# Mutations in a minibinder against a Eubacteriales fascin domain protein

The target is a fascin domain protein from Eubacteriales.

Target sequence: MSFMGARVVVKASNGEYLCIKESDALLTSGMYDETRNDIIFTVPAALSGAYIQTHTRDLLSIADDGLLRIKSNKESITNNETFDFICLGMNKVAIRAHNGKFVSYQKDNNRKLYAASDTIGPNEVFEVIVIFR

Starting binder sequence: QVIERIFDFDIYVTVEEAGDYYRVTFRLDNGYFSAAMVFSIPKDISKDNFRDGVEFQKRIFIEALKSELEELLE

In silico complex, binder last:
Amino acid sequence: MSFMGARVVVKASNGEYLCIKESDALLTSGMYDETRNDIIFTVPAALSGAYIQTHTRDLLSIADDGLLRIKSNKESITNNETFDFICLGMNKVAIRAHNGKFVSYQKDNNRKLYAASDTIGPNEVFEVIVIFR
Amino acid sequence: QVIERIFDFDIYVTVEEAGDYYRVTFRLDNGYFSAAMVFSIPKDISKDNFRDGVEFQKRIFIEALKSELEELLE
Repeated sequence: MSFMGARVVVKASNGEYLCIKESDALLTSGMYDETRNDIIFTVPAALSGAYIQTHTRDLLSIADDGLLRIKSNKESITNNETFDFICLGMNKVAIRAHNGKFVSYQKDNNRKLYAASDTIGPNEVFEVIVIFR
Repeated sequence: QVIERIFDFDIYVTVEEAGDYYRVTFRLDNGYFSAAMVFSIPKDISKDNFRDGVEFQKRIFIEALKSELEELLE
């Protein structure tokens, strides 16, 4: 089942883009290209919560340690797939997971992201760029 | 409150307080189709960032609605 919604790319403050590789959510240093599906996500207009759907129609999710990963759309949805977008002005947001922590990237974590920060600093700010059809 | 009319549909906004944040909901419900988007805004945000951020979130909601409406109208 696919979610209908706005298509976006998510850019970290270091200029890299959120992408997926198999079950991992990672930042990539590759160039932005609107034909790359692995950096395109869907944010649906849902009645509650904010899900972030991958181009494979799977959902972003957090693990017990806060690791941002991909949950198969064949699995039951839990609160771990629900995010709160914190509007910071213009297209800049912070992303708070259900564990109450902000999604953050850390330079020495092999480009992985964790919902692990209690505060919003540069590593927790993302630009959301809408892709029009 | 009505913030925009799209295809003869009204978009309503509600704002609730939740600690250090405003919780903002955009909602459309006409009895046949319903959609809502929820986001948060820090209470200490600047006036300009509040305006520009809400405008961006409205754009996301509208783009999501367009995708949903195109599916239904095909």

Every structure and binding effect described here is predicted by computation, not measured.

## 1. A36W and A64Y

The starting binder is the first template, the design on which mutations are made and judged. Its strand residue A36 forms a backbone hydrogen bond with target A46 and touches L47, while helix residue A64 meets target G5, A6 and A45.

By the model's reckoning, the variant binds more weakly and is dropped. W36 only grazes target A45 and A46, and Y64 loses target A6. One or both rings may be too bulky.

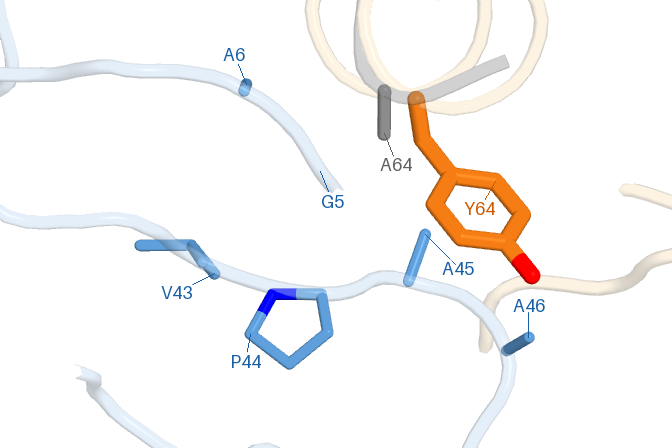
A64Y near target G5, A6 and A45, with the old side chain gray, the new one orange and target residues blue. Each close-up shows one of several predicted models, with close polar atoms joined by dashes; the description keeps to bonds found in a majority of the models.

## 2. F39V

Binder F39, on the fourth strand, rests against target C87.

With valine there, the predicted grip loosens sharply, and the template stays. No reliable pose emerges, suggesting that the large ring supports the interface or the binder's own fold.

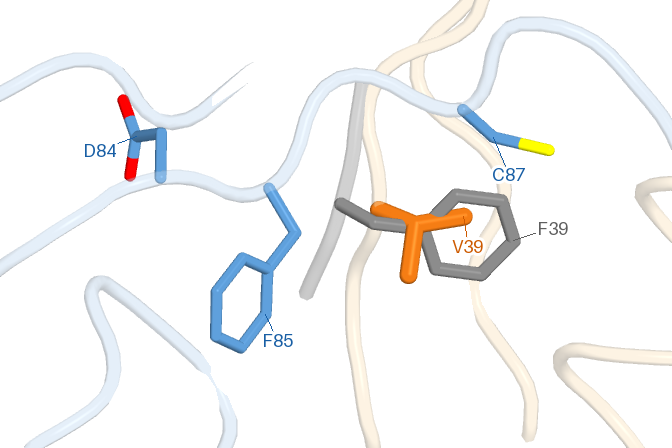
F39V beside target D84, F85 and C87.

## 3. E68F

Binder helix residue E68 touches target M4.

All told, the variant is expected to bind about as well as the template and is not kept. F68 merely brushes M4, so its hydrophobic surface probably goes unused.

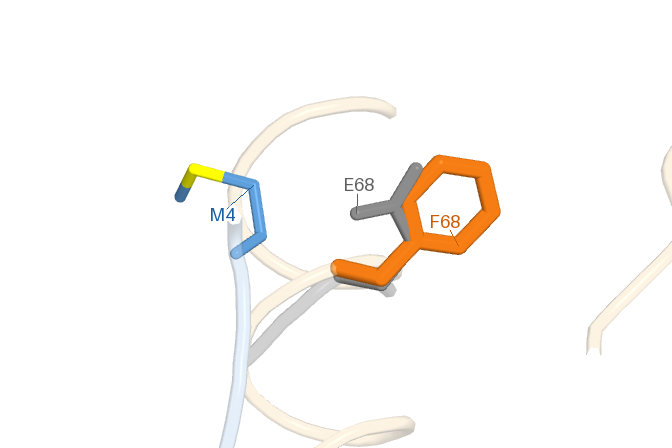
E68F beside target M4.

## 4. N49D and A64D

In the binder helix, N49 contacts target G89, and A64 meets target G5, A6 and A45.

Modelled engagement wanes severely, and the pair is discarded. D49 keeps G89. D64 hydrogen-bonds to the target A6 backbone but loses A45, and binder A36 loses its contacts. A partly buried charge at 64 could be responsible, though neither mutation is isolated.

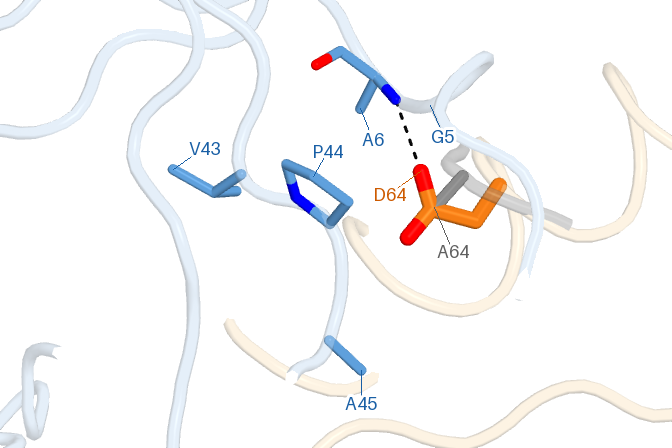
A64D near target G5, A6 and A45.

## 5. E68N

This step replaces binder E68, which touches target M4, with a shorter, neutral residue.

The model rates the variant about equal to the template, which stands. N68 retains the M4 contact. Together with step 3, this suggests a tolerant position.

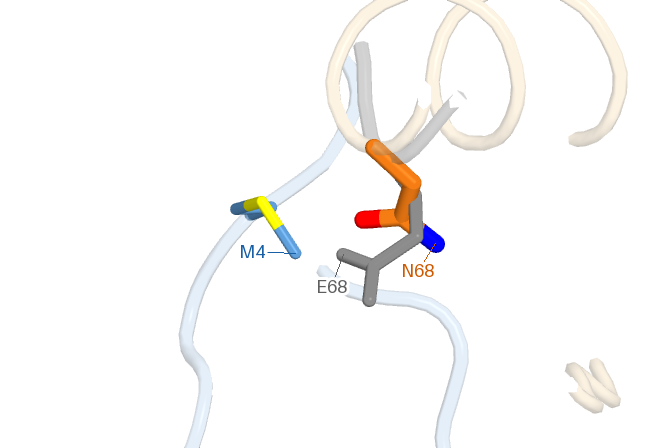
E68N beside target M4.

## 6. V38P

Binder V38, on the fourth strand, has no consistent contact with the target.

Proline tightens the predicted grip, and the variant becomes the template. P38 meets target G49, although binder R59 loses target F132 and binder A64 loses target A45. The ring may fit this target loop while usefully stiffening the strand.

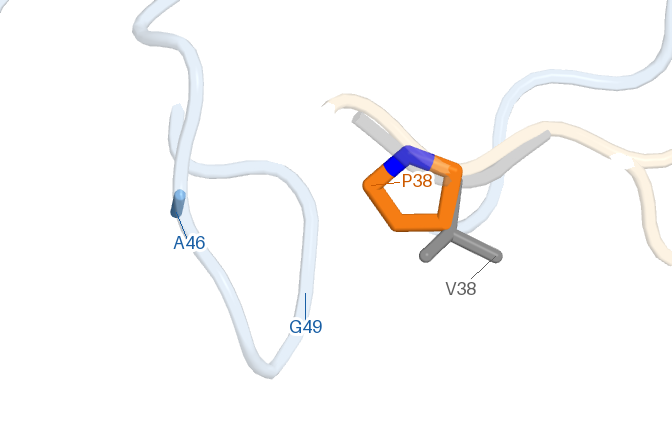
V38P near target A46 and G49.

## 7. P42K and E63D

Binder strand residue P42 lies against target I86, and helix residue E63 against target A6 and V130.

Overall, the variant is predicted to bind far more weakly and is rejected. It has no dependable pose. A charge beside I86 or a shortened reach at 63 could each disrupt nonpolar packing.

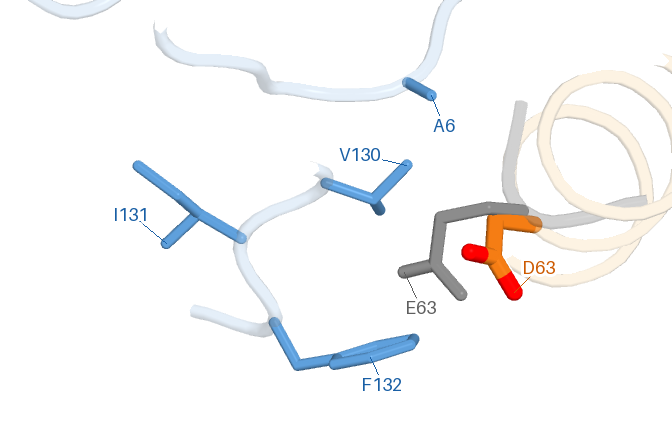
E63D near target A6, V130 and F132.

## 8. I60E

Binder helix residue I60 sits just within reach of target A6, V128 and V130.

Computed engagement falls steeply, so the template is unchanged. The model cannot place the variant with confidence. Despite the light contacts, this nonpolar patch probably cannot accommodate a carboxylate stripped of water.

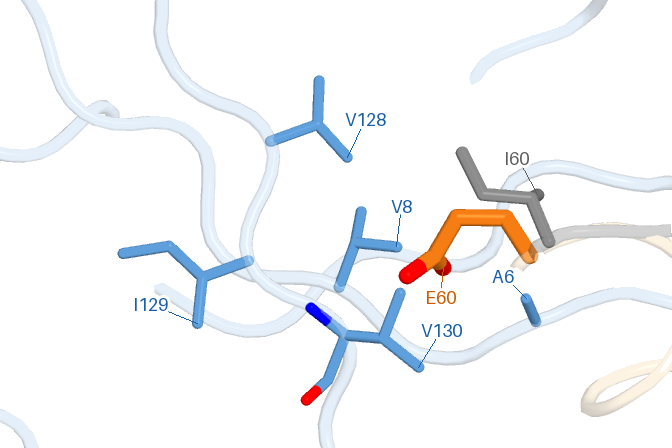
I60E, overlaid on the template's pose, near target A6, V8, V128 and V130.

## 9. E63H and A64F

In the binder helix, E63 contacts target A6 and V130, and A64 contacts target G5 and A6.

By the model's estimate, this is a much weaker binder, and it is set aside. H63 shifts to target F132 and F64 meets target M4, G5 and A45, while binder A36 loses its backbone bond. That bond also disappears in steps 1 and 4, hinting that larger residues at 64 displace the binder.

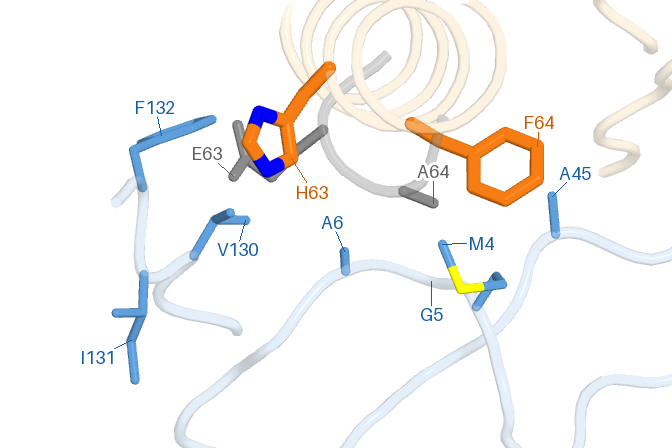
E63H and A64F near target M4, G5, A6, A45, V130 and F132.

## 10. F61A

Binder helix residue F61 leans against target A45.

Alanine greatly loosens the modelled grip and is not adopted. A61 makes no lasting target contact, and a new one between binder M37 and target A45 does not compensate. The ring probably fills space between the binder's core and the target loop.

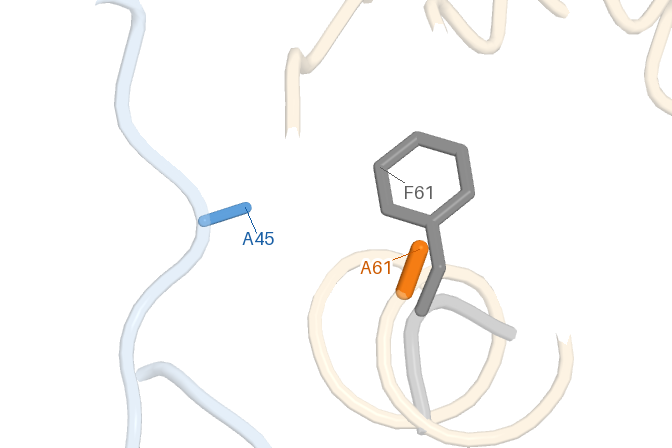
F61A beside target A45.

## 11. F26Y

Binder F26, on the third strand, has no regular target contact.

On balance, predicted binding is about the same, and the template is retained. Y26 also stays clear of the target, which may explain why its hydroxyl matters little.

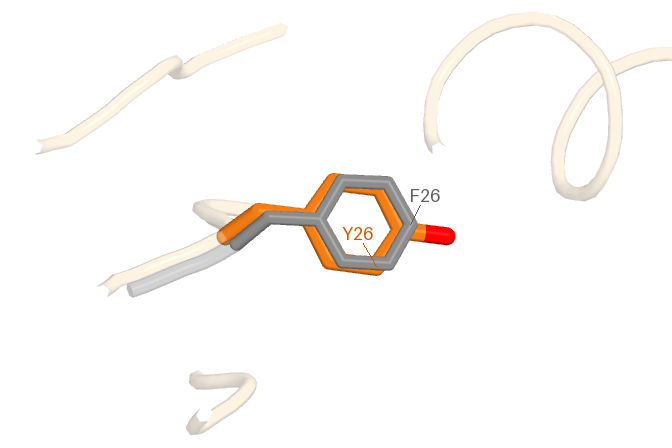
F26Y, with no target residue close enough to draw.

## 12. R59L and S67A

In the template's helix, R59 has no stable target contact, and S67 only skims target G5.

Predicted engagement intensifies, and this variant becomes the template. L59 meets target F132, and A67 meets target M4 and G5. Binder M37, P38 and I41 gain contacts with target A45, L47 and C87, respectively, while binder E68 loses M4. Both new side chains favor helices and plausibly suit these nonpolar partners, but their contributions cannot be separated.

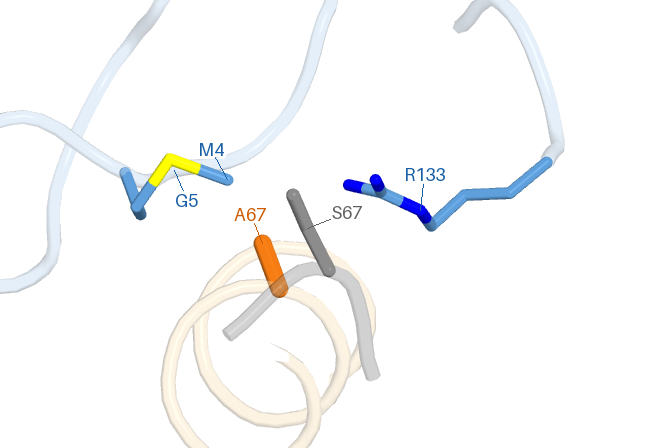
S67A near target M4, G5 and R133.

## 13. N49M

Binder helix residue N49 sits against target G89.

The model reckons the variant a weaker binder, and it is dropped. M49 still touches G89, but binder loop residue I45 loses target L88. The longer side chain may disturb that neighboring packing.

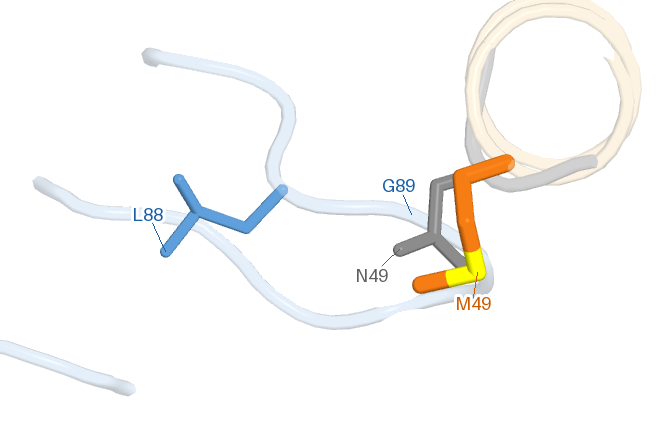
N49M beside target L88 and G89.

## 14. N49D and L59K

In the binder helix, N49 touches target G89 and L59 touches target F132.

The pair loosens the computed grip and is not carried forward. D49 keeps G89, but K59 scarcely reaches F132, and binder P38 and I41 lose target L47 and C87, respectively. Lysine is probably a poorer partner than leucine for the aromatic ring.

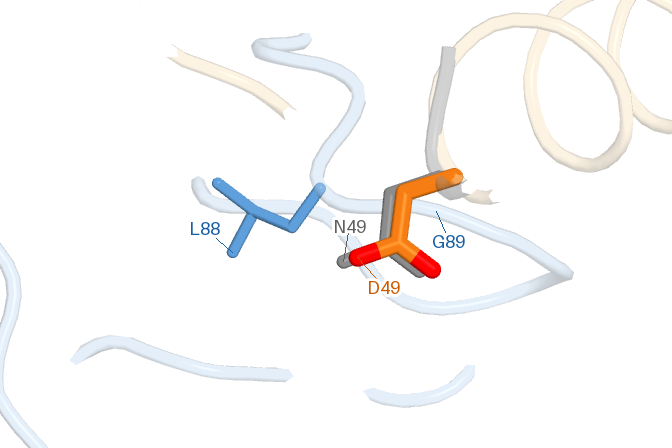
N49D beside target L88 and G89.

## 15. P42I and F61I

Binder strand residue P42 contacts target I86, and helix residue F61 contacts target A45.

Taken together, the mutations weaken predicted binding drastically and are discarded. I42 forms a backbone hydrogen bond with target C87 and touches L88, and I61 keeps target A45. However, binder R23 loses its salt bridge to target D84, and binder A36 loses its contacts. The strand may have shifted, though step 10 suggests that losing the ring at 61 could suffice.

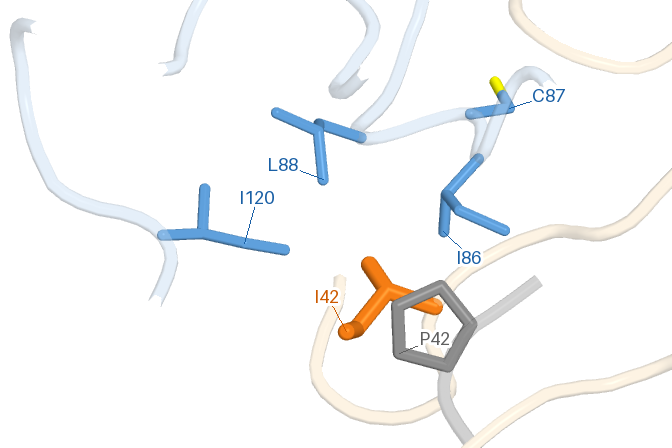
P42I near target I86, C87, L88 and I120.

## 16. D44S and N49D

Binder loop residue D44 has no persistent target contact, while helix residue N49 touches target G89.

Modelled engagement persists essentially unchanged, and the template stays. S44 makes no steady contact either, and D49 keeps G89. Aspartate, similar in size to asparagine, seems tolerated, which points to A64D and L59K as the likelier liabilities in steps 4 and 14.

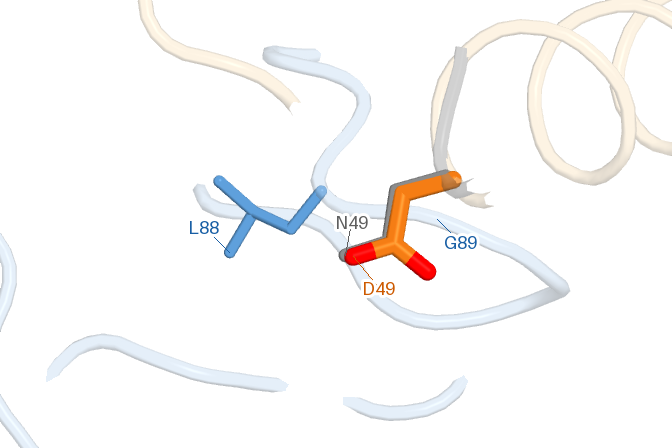
N49D beside target L88 and G89.

## 17. G53S

Binder helix residue G53 lightly contacts target C87, G89 and M90.

By the model's reckoning, the variant is about as good as the template and is not kept. S53 hydrogen-bonds to the target G89 backbone, and binder Q57 gains target C87 as binder I41 loses it. The new bond may only repay the cost of displacing water.

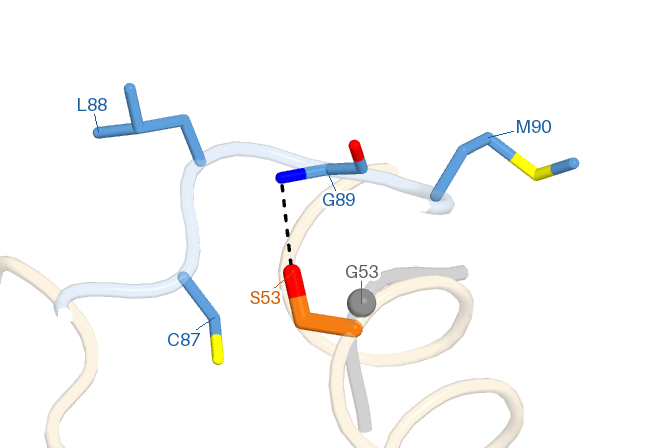
G53S near target C87, L88, G89 and M90.

## The best design and what the predictions favor

The best design is the step 12 variant, carrying V38P, R59L and S67A. It is predicted to bind far better than the starting binder, with a confidently modelled interface.

Final binder sequence: QVIERIFDFDIYVTVEEAGDYYRVTFRLDNGYFSAAMPFSIPKDISKDNFRDGVEFQKLIFIEALKAELEELLE

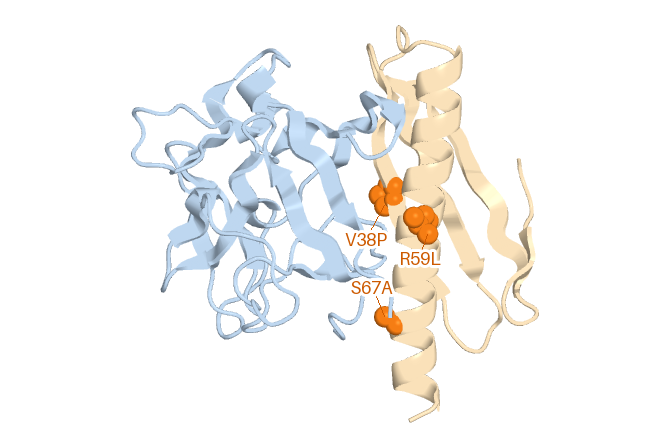
The final complex, with the target pale blue, the binder pale orange and side chains that differ from the start as orange spheres.

The predictions favor a binder strand held against the target by backbone hydrogen bonds, from binder S40 to target F85 and C87 and from binder A36 to target A46. Binder S40 and R23 supply polar partners for target D84. Along that strand, the model prefers proline at 38 and phenylalanine at 39, with P42 retained against target I86.

The binder helix covers a largely nonpolar surface. Its F56 spans target M90, N91, V128 and V130, although this position is never varied. The favored helix has leucine at 59 against target F132, isoleucine at 60, a large ring at 61 against target A45, and alanines at 64 and 67 beside target G5. It also retains E63 against target A6 and F132.

The predictions argue against shrinking binder F39 or F61, placing an acid at 60, or putting methionine at 49. Enlarging A36 or A64, replacing P42 or E63, and putting lysine at 59 also look unfavorable, though only paired mutations support this. Binder positions 26, 44, 53 and 68 tolerate the substitutions tried, without predicted gain.